Substitutions in a nanobody against a Carboxylicivirga lipocalin family protein

The target is a lipocalin family protein from Carboxylicivirga, possibly a single domain of it.

Target sequence: MKFRFLLSTLFIVAVLFSSCDKDDDGISVSKDELIGKWALVSATYTVNGVTESETDLNETITFNEDDTYSMSYDGFLEEEGQYSISGNKLTLTIGEGDEMEQGVMTITHFSDNSFTISASESEEFMGETFSVSFTSEYERVID

Starting nanobody, numbered sequentially along the chain: QVQLVESGGGLVQPGRSLRLSCAASGYRRDPILMAWYRQAPGKQRELVASILSSGTAFYADSVKGRFTISRDNGKNTVYLQMNSLKPEDTAVYYCNVLMSDYWGQGTQVTVSS

The predicted pose of the binder on its target:
């Protein structure tokens, strides 16, 4: 099996975490609102209750009208795939067939020029619980 | 393309030390979270230690005080210093980026008298 290894903060976390619980009833985002280019301006990670901020924020993501997205880091195209949006759930898909990977994220804030996503996951290993969560904020890139 | 290559395993007596290395290639930026996992025969793979790009480290209770995870940012390399090894540490050790489903071949650590 070939794995497509994701380098972006957004998709790596999305592929590793399945959103399985509640929706935010107050937020619904359309595809038309999401289309465009967005720059990462804040990212925080919580691992077993310890929260840290990412200092490397050179990521951009572009959502296209044809249901594709791309992510660039430091000016280089790093990732391409497909997206869908339903309510406050953003789904990213990379690869095909047996190599397909998919992640679901929750949009917790959306406005004309910014959005915030979050995801979390807990796993048990030999009676120990490990949790990882993230919150990332993007701002629209205005040409 | 991305590759993960673990090394440094071996056969050692209880109480001895080993240092594992993992080289991650194909990245343009430092991974945010790198980790070591292990899998003993007949058991599920378990998280041993993880480390953020800031250097903040997290450990499973079974290894706290004995193992030290570290990383060399810019080289995309993560290390696991394993001291005071016990027979129950016997496993194949894997490194991983952000708990993905991508796995290398791992490196065998055997602690036996």

Every structure here, and every gain, loss or tie, is estimated by computation rather than measured.

1. Q: Binder Arg29, in CDR1, forms a salt bridge with target Glu59 and lies against Tyr73. What does R29G do? A: It scores below the starting design, which remains the template. No reliable pose emerges. Glycine probably costs the loop both a charge pair and some rigidity.

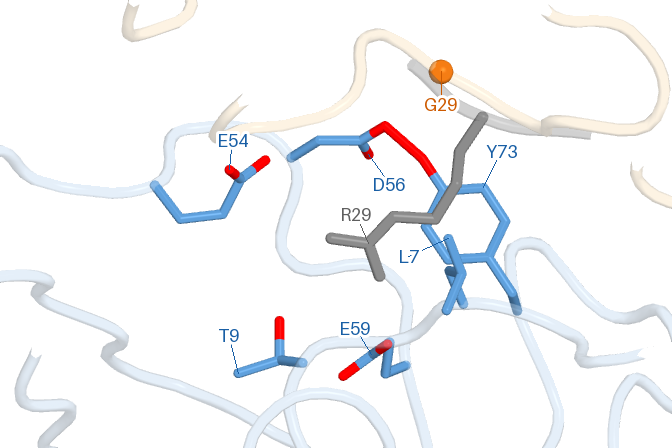
R29G near target Glu59 and Tyr73, with the old side chain in gray, the new in orange and target residues in blue. The close-ups each come from a single predicted structure, whose polar contacts are dashed; the text follows the consensus of the predictions, so the two can differ.

2. Q: Binder Phe58, in CDR2, rests on target Val47 and Val50. How does F58T fare? A: It scores about level with the template, which is kept. Thr58 finds no lasting partner, but the binder shifts and gains contacts with target Phe125 and Met126 while losing others, which may offset the missing ring.

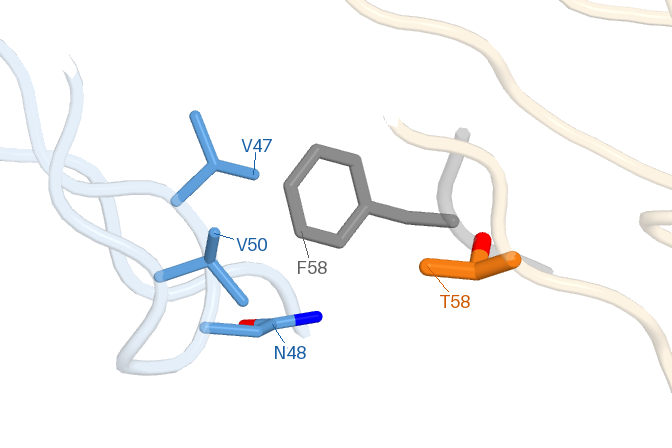
F58T with target Val47, Asn48 and Val50.

3. Q: Binder Ser54, in CDR2, hydrogen-bonds to target Glu52. What follows from S54L? A: The variant scores above the template and replaces it. In a shifted pose, Leu54 makes a backbone hydrogen bond to target Glu52 and lies against Glu52 and Glu54. Glutamate has a nonpolar stem, which leucine likely covers better than serine.

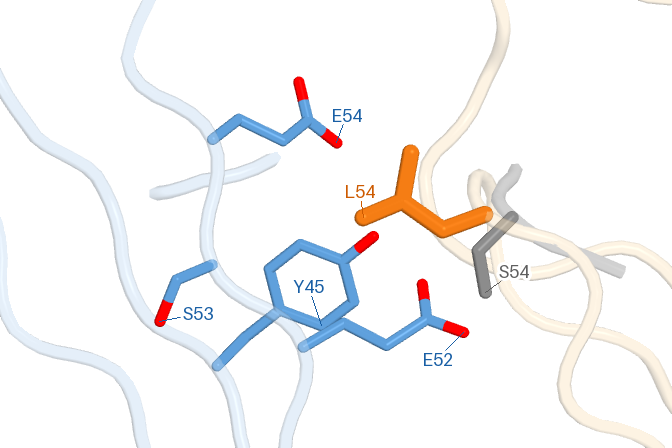
S54L with target Glu52, Ser53 and Glu54.

4. Q: Binder Thr56, in CDR2, touches target Val50 and hydrogen-bonds to Glu52 through both backbone and side chain. What about T56I? A: This is expected to hurt badly, and the template stays. The binder has no dependable placement. Isoleucine is branched like threonine but lacks its hydroxyl, suggesting that the side-chain hydrogen bond matters.

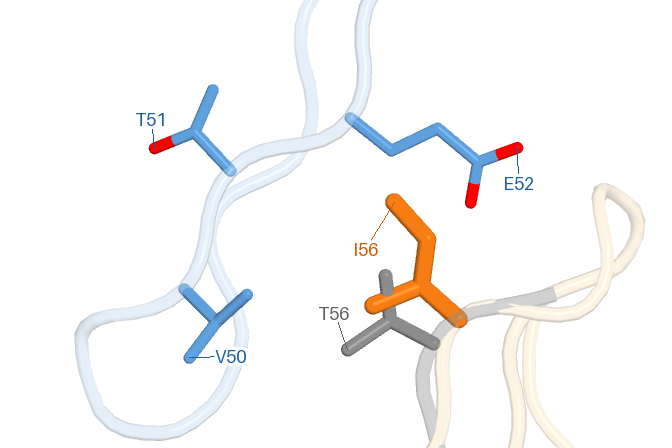
T56I with target Val50, Thr51 and Glu52.

5. Q: Binder Ser53, in CDR2, has a backbone hydrogen bond to target Glu52 and a hydrogen bond to Glu54. How does S53K compare? A: It is expected to help and becomes the template. Lys53 keeps the backbone bond, lies along target Glu54 and forms a salt bridge with it. A long, positive side chain plausibly suits this acidic strand.

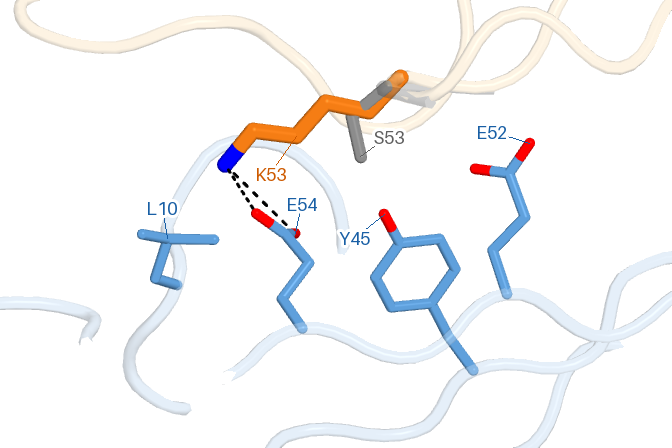
S53K with target Tyr45, Glu52 and Glu54.

6. Q: Binder Lys53 engages target Glu52 and Glu54, while Asp101, in CDR3, pairs with target Arg4. What happens with K53L and D101V together? A: The variant scores far below the template and is dropped. Its pose is uncertain. Nonpolar side chains can form neither salt bridge, a likely cause, though the blame cannot be divided between the substitutions.

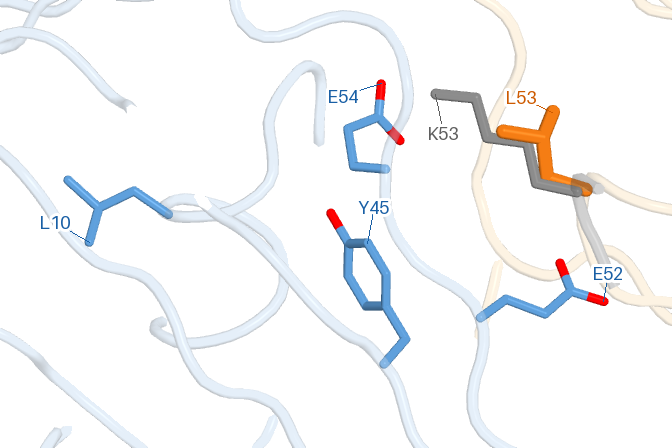
K53L with target Tyr45, Glu52 and Glu54.

7. Q: Binder Leu52, in CDR2, touches target Val47, Val50 and Glu52; Met99, in CDR3, touches target Phe3, Phe125 and Phe130. What do L52F and M99F do together? A: The pair scores above the template, and both are carried forward. Phe52 adds target Tyr45 to the earlier partners, while Phe99 meets target Glu123, Phe125, Phe130 and Val132. Broad rings may cover these largely hydrophobic surfaces better, but neither substitution can be credited alone.

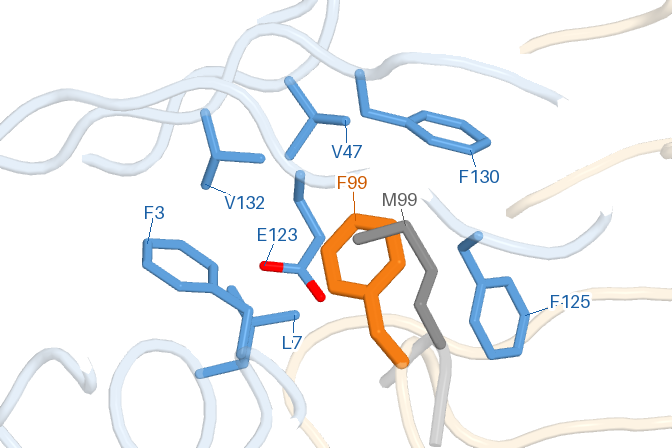
M99F with target Glu123, Phe125, Phe130 and Val132.

8. Q: Binder Arg28, in CDR1, forms a salt bridge with target Glu78, and Leu54 lies against target Glu52 and Glu54. How do R28T and L54S fare together? A: They are expected to hurt greatly, so neither is kept. The pose moves, Thr28 touches target Leu7 instead, and Ser54 hydrogen-bonds to target Glu52. Binder Gly55 and Thr56 lose their backbone bonds to that glutamate, so both loops may contribute to the decline.

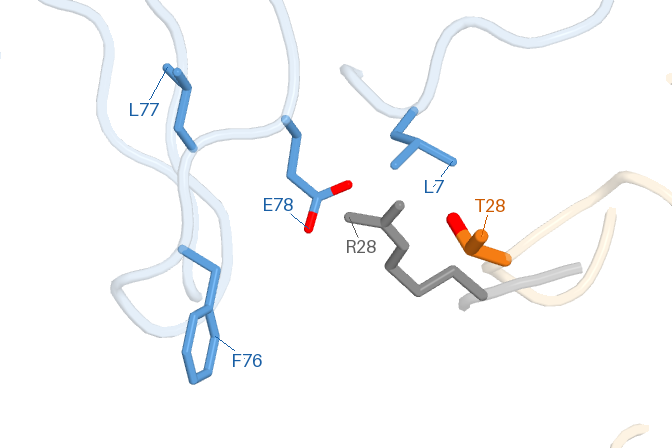
R28T with target Leu7, Phe76 and Glu78.

9. Q: With binder Leu54 still covering target Glu52 and Glu54, what does L54S do alone? A: It scores below the template, which stands. Ser54 hydrogen-bonds to target Glu52, but the binder shifts and its Lys53 loses a backbone bond there. Leucine's packing seems to help seat the loop. The larger drop in variant 8 suggests that R28T adds its own cost.

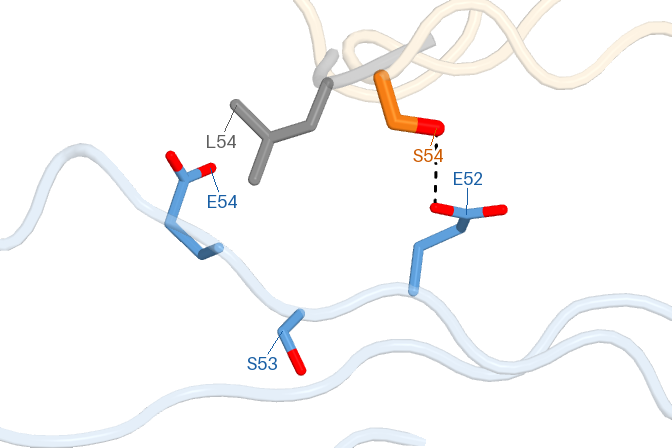
L54S with target Glu52, Ser53 and Glu54.

10. Q: Binder Phe52 contacts target Tyr45, Val47, Val50 and Glu52, while Tyr102, in CDR3, only grazes target Arg4. What comes of F52Y with Y102L? A: The result falls far below the template and is discarded. Tyr52 hydrogen-bonds to the backbone of target Val47 but loses Tyr45, and Leu102 has no consistent partner. The added hydroxyl may drive the accompanying shift in pose, although either substitution could be responsible.

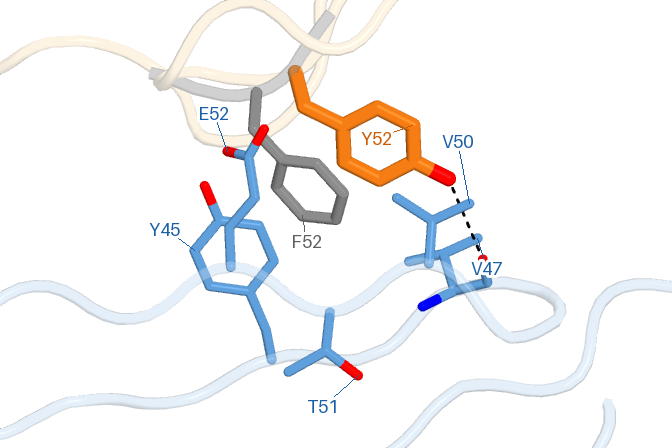
F52Y with target Tyr45, Val47, Val50 and Glu52.

11. Q: Binder Leu33, in CDR1, leans on target Val47. What is the effect of L33A? A: It is expected to hurt, leaving the template in place. Ala33 makes no stable target contact, and in the altered pose binder Leu47 parts from target Phe130. A methyl group is probably too short to fill leucine's space.

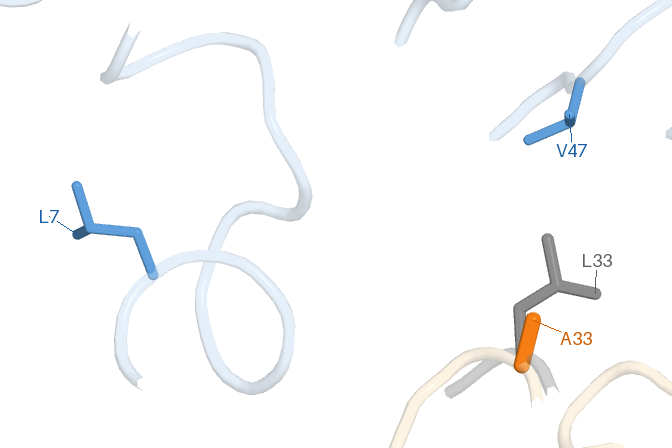
L33A with target Leu7 and Val47.

12. Q: Binder Asn96, in CDR3, sits against target Phe125. How does N96S compare? A: The variant scores below the template and is set aside. Ser96 only brushes the ring. Binder Leu98 gains a contact with target Phe130, but this apparently does not make up for the shorter side chain.

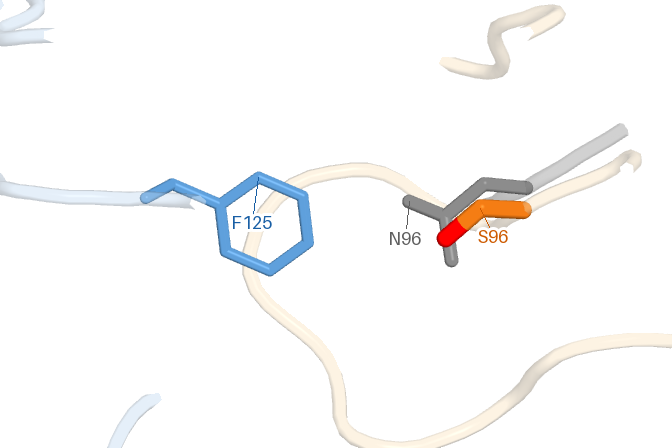
N96S with target Phe125.

13. Q: What does N96Y do at the same contact between binder Asn96 and target Phe125? A: It too scores below the template, so Asn96 stays. Tyr96 reaches the ring, but the binder moves, and its Leu47, Phe52 and Leu98 lose target Phe130, Tyr45 and Phe125, respectively. Asparagine may be about the size this spot accommodates.

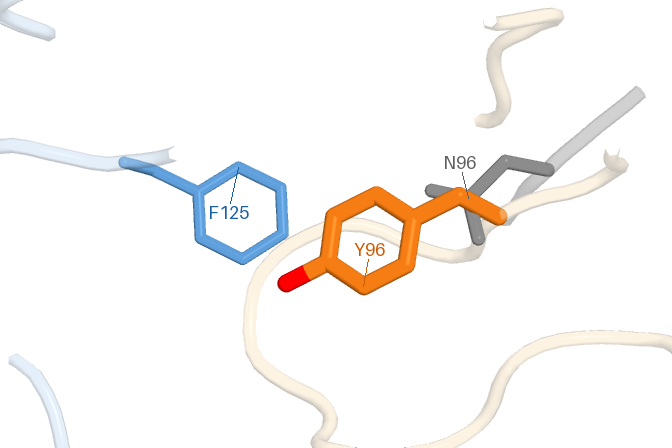
N96Y with target Phe125.

14. Q: Binder Arg28 pairs with target Glu78. What follows from R28Y? A: The substitution is expected to hurt and is not adopted. Tyr28 settles on no target residue, and binder Phe52 loses target Tyr45. Giving up the polar link to target Glu78 is a plausible cause.

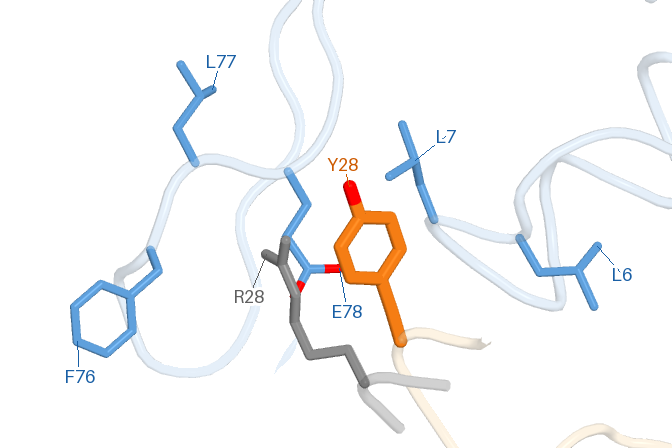
R28Y with target Phe76, Leu77 and Glu78.

15. Q: Binder Ser100, in CDR3, is only in faint contact with target Phe125. How does S100T fare? A: It scores above the template and takes its place. Thr100 lightly touches target Phe3, Phe5 and Phe125, while binder Tyr27 and Arg29 gain target Leu7 and Ser8, respectively. The extra methyl may suit the aromatic surroundings, but such light contacts do not clearly explain the gain.

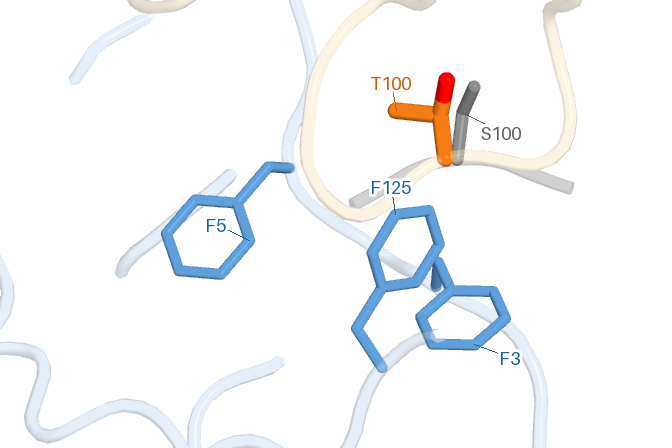
S100T with target Phe3, Phe5 and Phe125.

16. Q: Binder Phe99 now contacts target Val47, Glu123, Phe125, Phe130 and Val132. What does F99S do? A: It lands far below the template, which is retained. Ser99 touches only target Phe5. A small polar side chain presumably leaves the hydrophobic pocket unfilled.

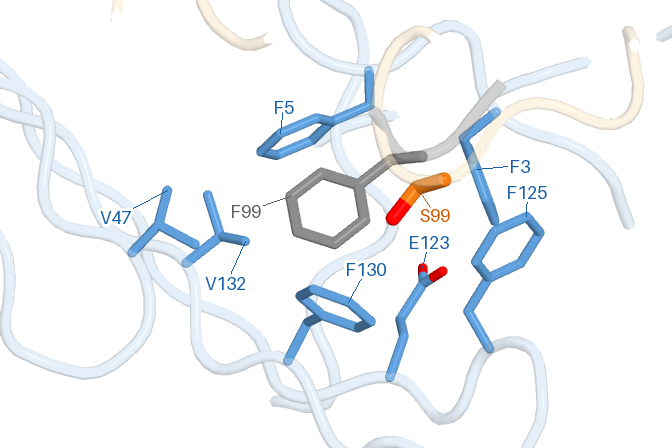
F99S with target Phe5, Phe125, Phe130 and Val132.

17. Q: Binder Arg28 now rests on target Phe76 as well as pairing with Glu78. What about R28H? A: It is expected to make little difference, and the template keeps arginine. His28 stays against target Phe76 and hydrogen-bonds to Glu78. Since Thr28 and Tyr28 make neither contact, keeping these partners may matter more than a full positive charge.

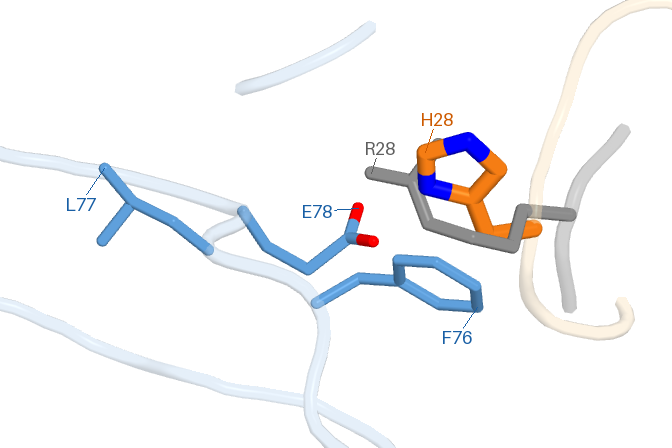
R28H with target Phe76, Leu77 and Glu78.

18. Q: Binder Phe99 sits among target Val47, Glu123, Phe125, Phe130 and Val132. How does F99Q compare? A: It is expected to hurt severely and is not kept. Gln99 touches target Leu6 instead, and binder Leu98 loses target Phe125. Glutamine is longer than serine yet also leaves the pocket, suggesting that nonpolar bulk is what counts.

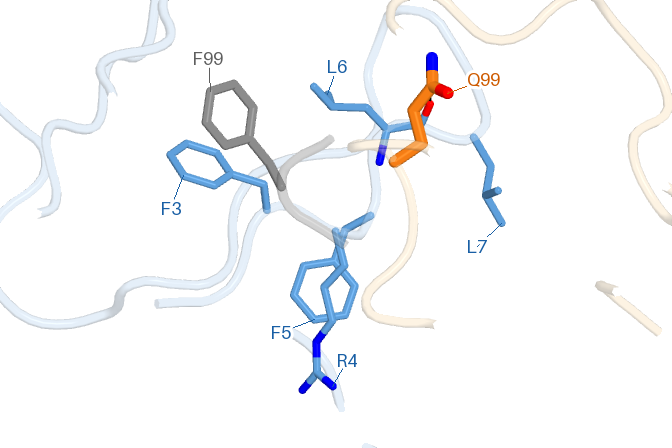
F99Q with target Phe5, Leu6 and Leu7, the old binder superimposed on the new pose.

The best design overall is variant 15, carrying L52F, S53K, S54L, M99F and S100T. It scores far above the start, with moderate confidence in its predicted interface.

Final sequence: QVQLVESGGGLVQPGRSLRLSCAASGYRRDPILMAWYRQAPGKQRELVASIFKLGTAFYADSVKGRFTISRDNGKNTVYLQMNSLKPEDTAVYYCNVLFTDYWGQGTQVTVSS

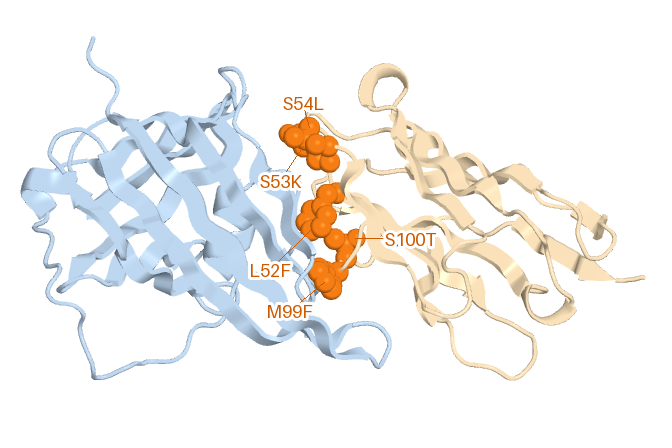
The final complex, with the target in pale blue, the binder in pale orange and side chains that differ from the start as orange spheres.

The predictions favor a binder whose CDR2 runs along the target strand bearing Glu52 and Glu54, with a positive Lys53, a nonpolar Leu54 and a hydroxyl on Thr56. Binder Phe52 and Leu33 cover the neighboring patch around target Val47, though Phe52 is only tested alongside other substitutions. The ring of binder Phe58 appears replaceable.

In CDR3, they favor a large hydrophobic side chain at 99 against target Phe125, Phe130 and Val132, a medium-sized asparagine at 96, and threonine over serine at 100. In CDR1, they favor Arg29 facing target Glu59, and arginine or histidine at 28 to reach target Phe76 and Glu78.

The changes to avoid, by these predictions, are polar residues at binder position 99, losing the hydroxyl at 56, shrinking 29, 33 or 54, and placing serine or tyrosine at 96 or tyrosine at 28.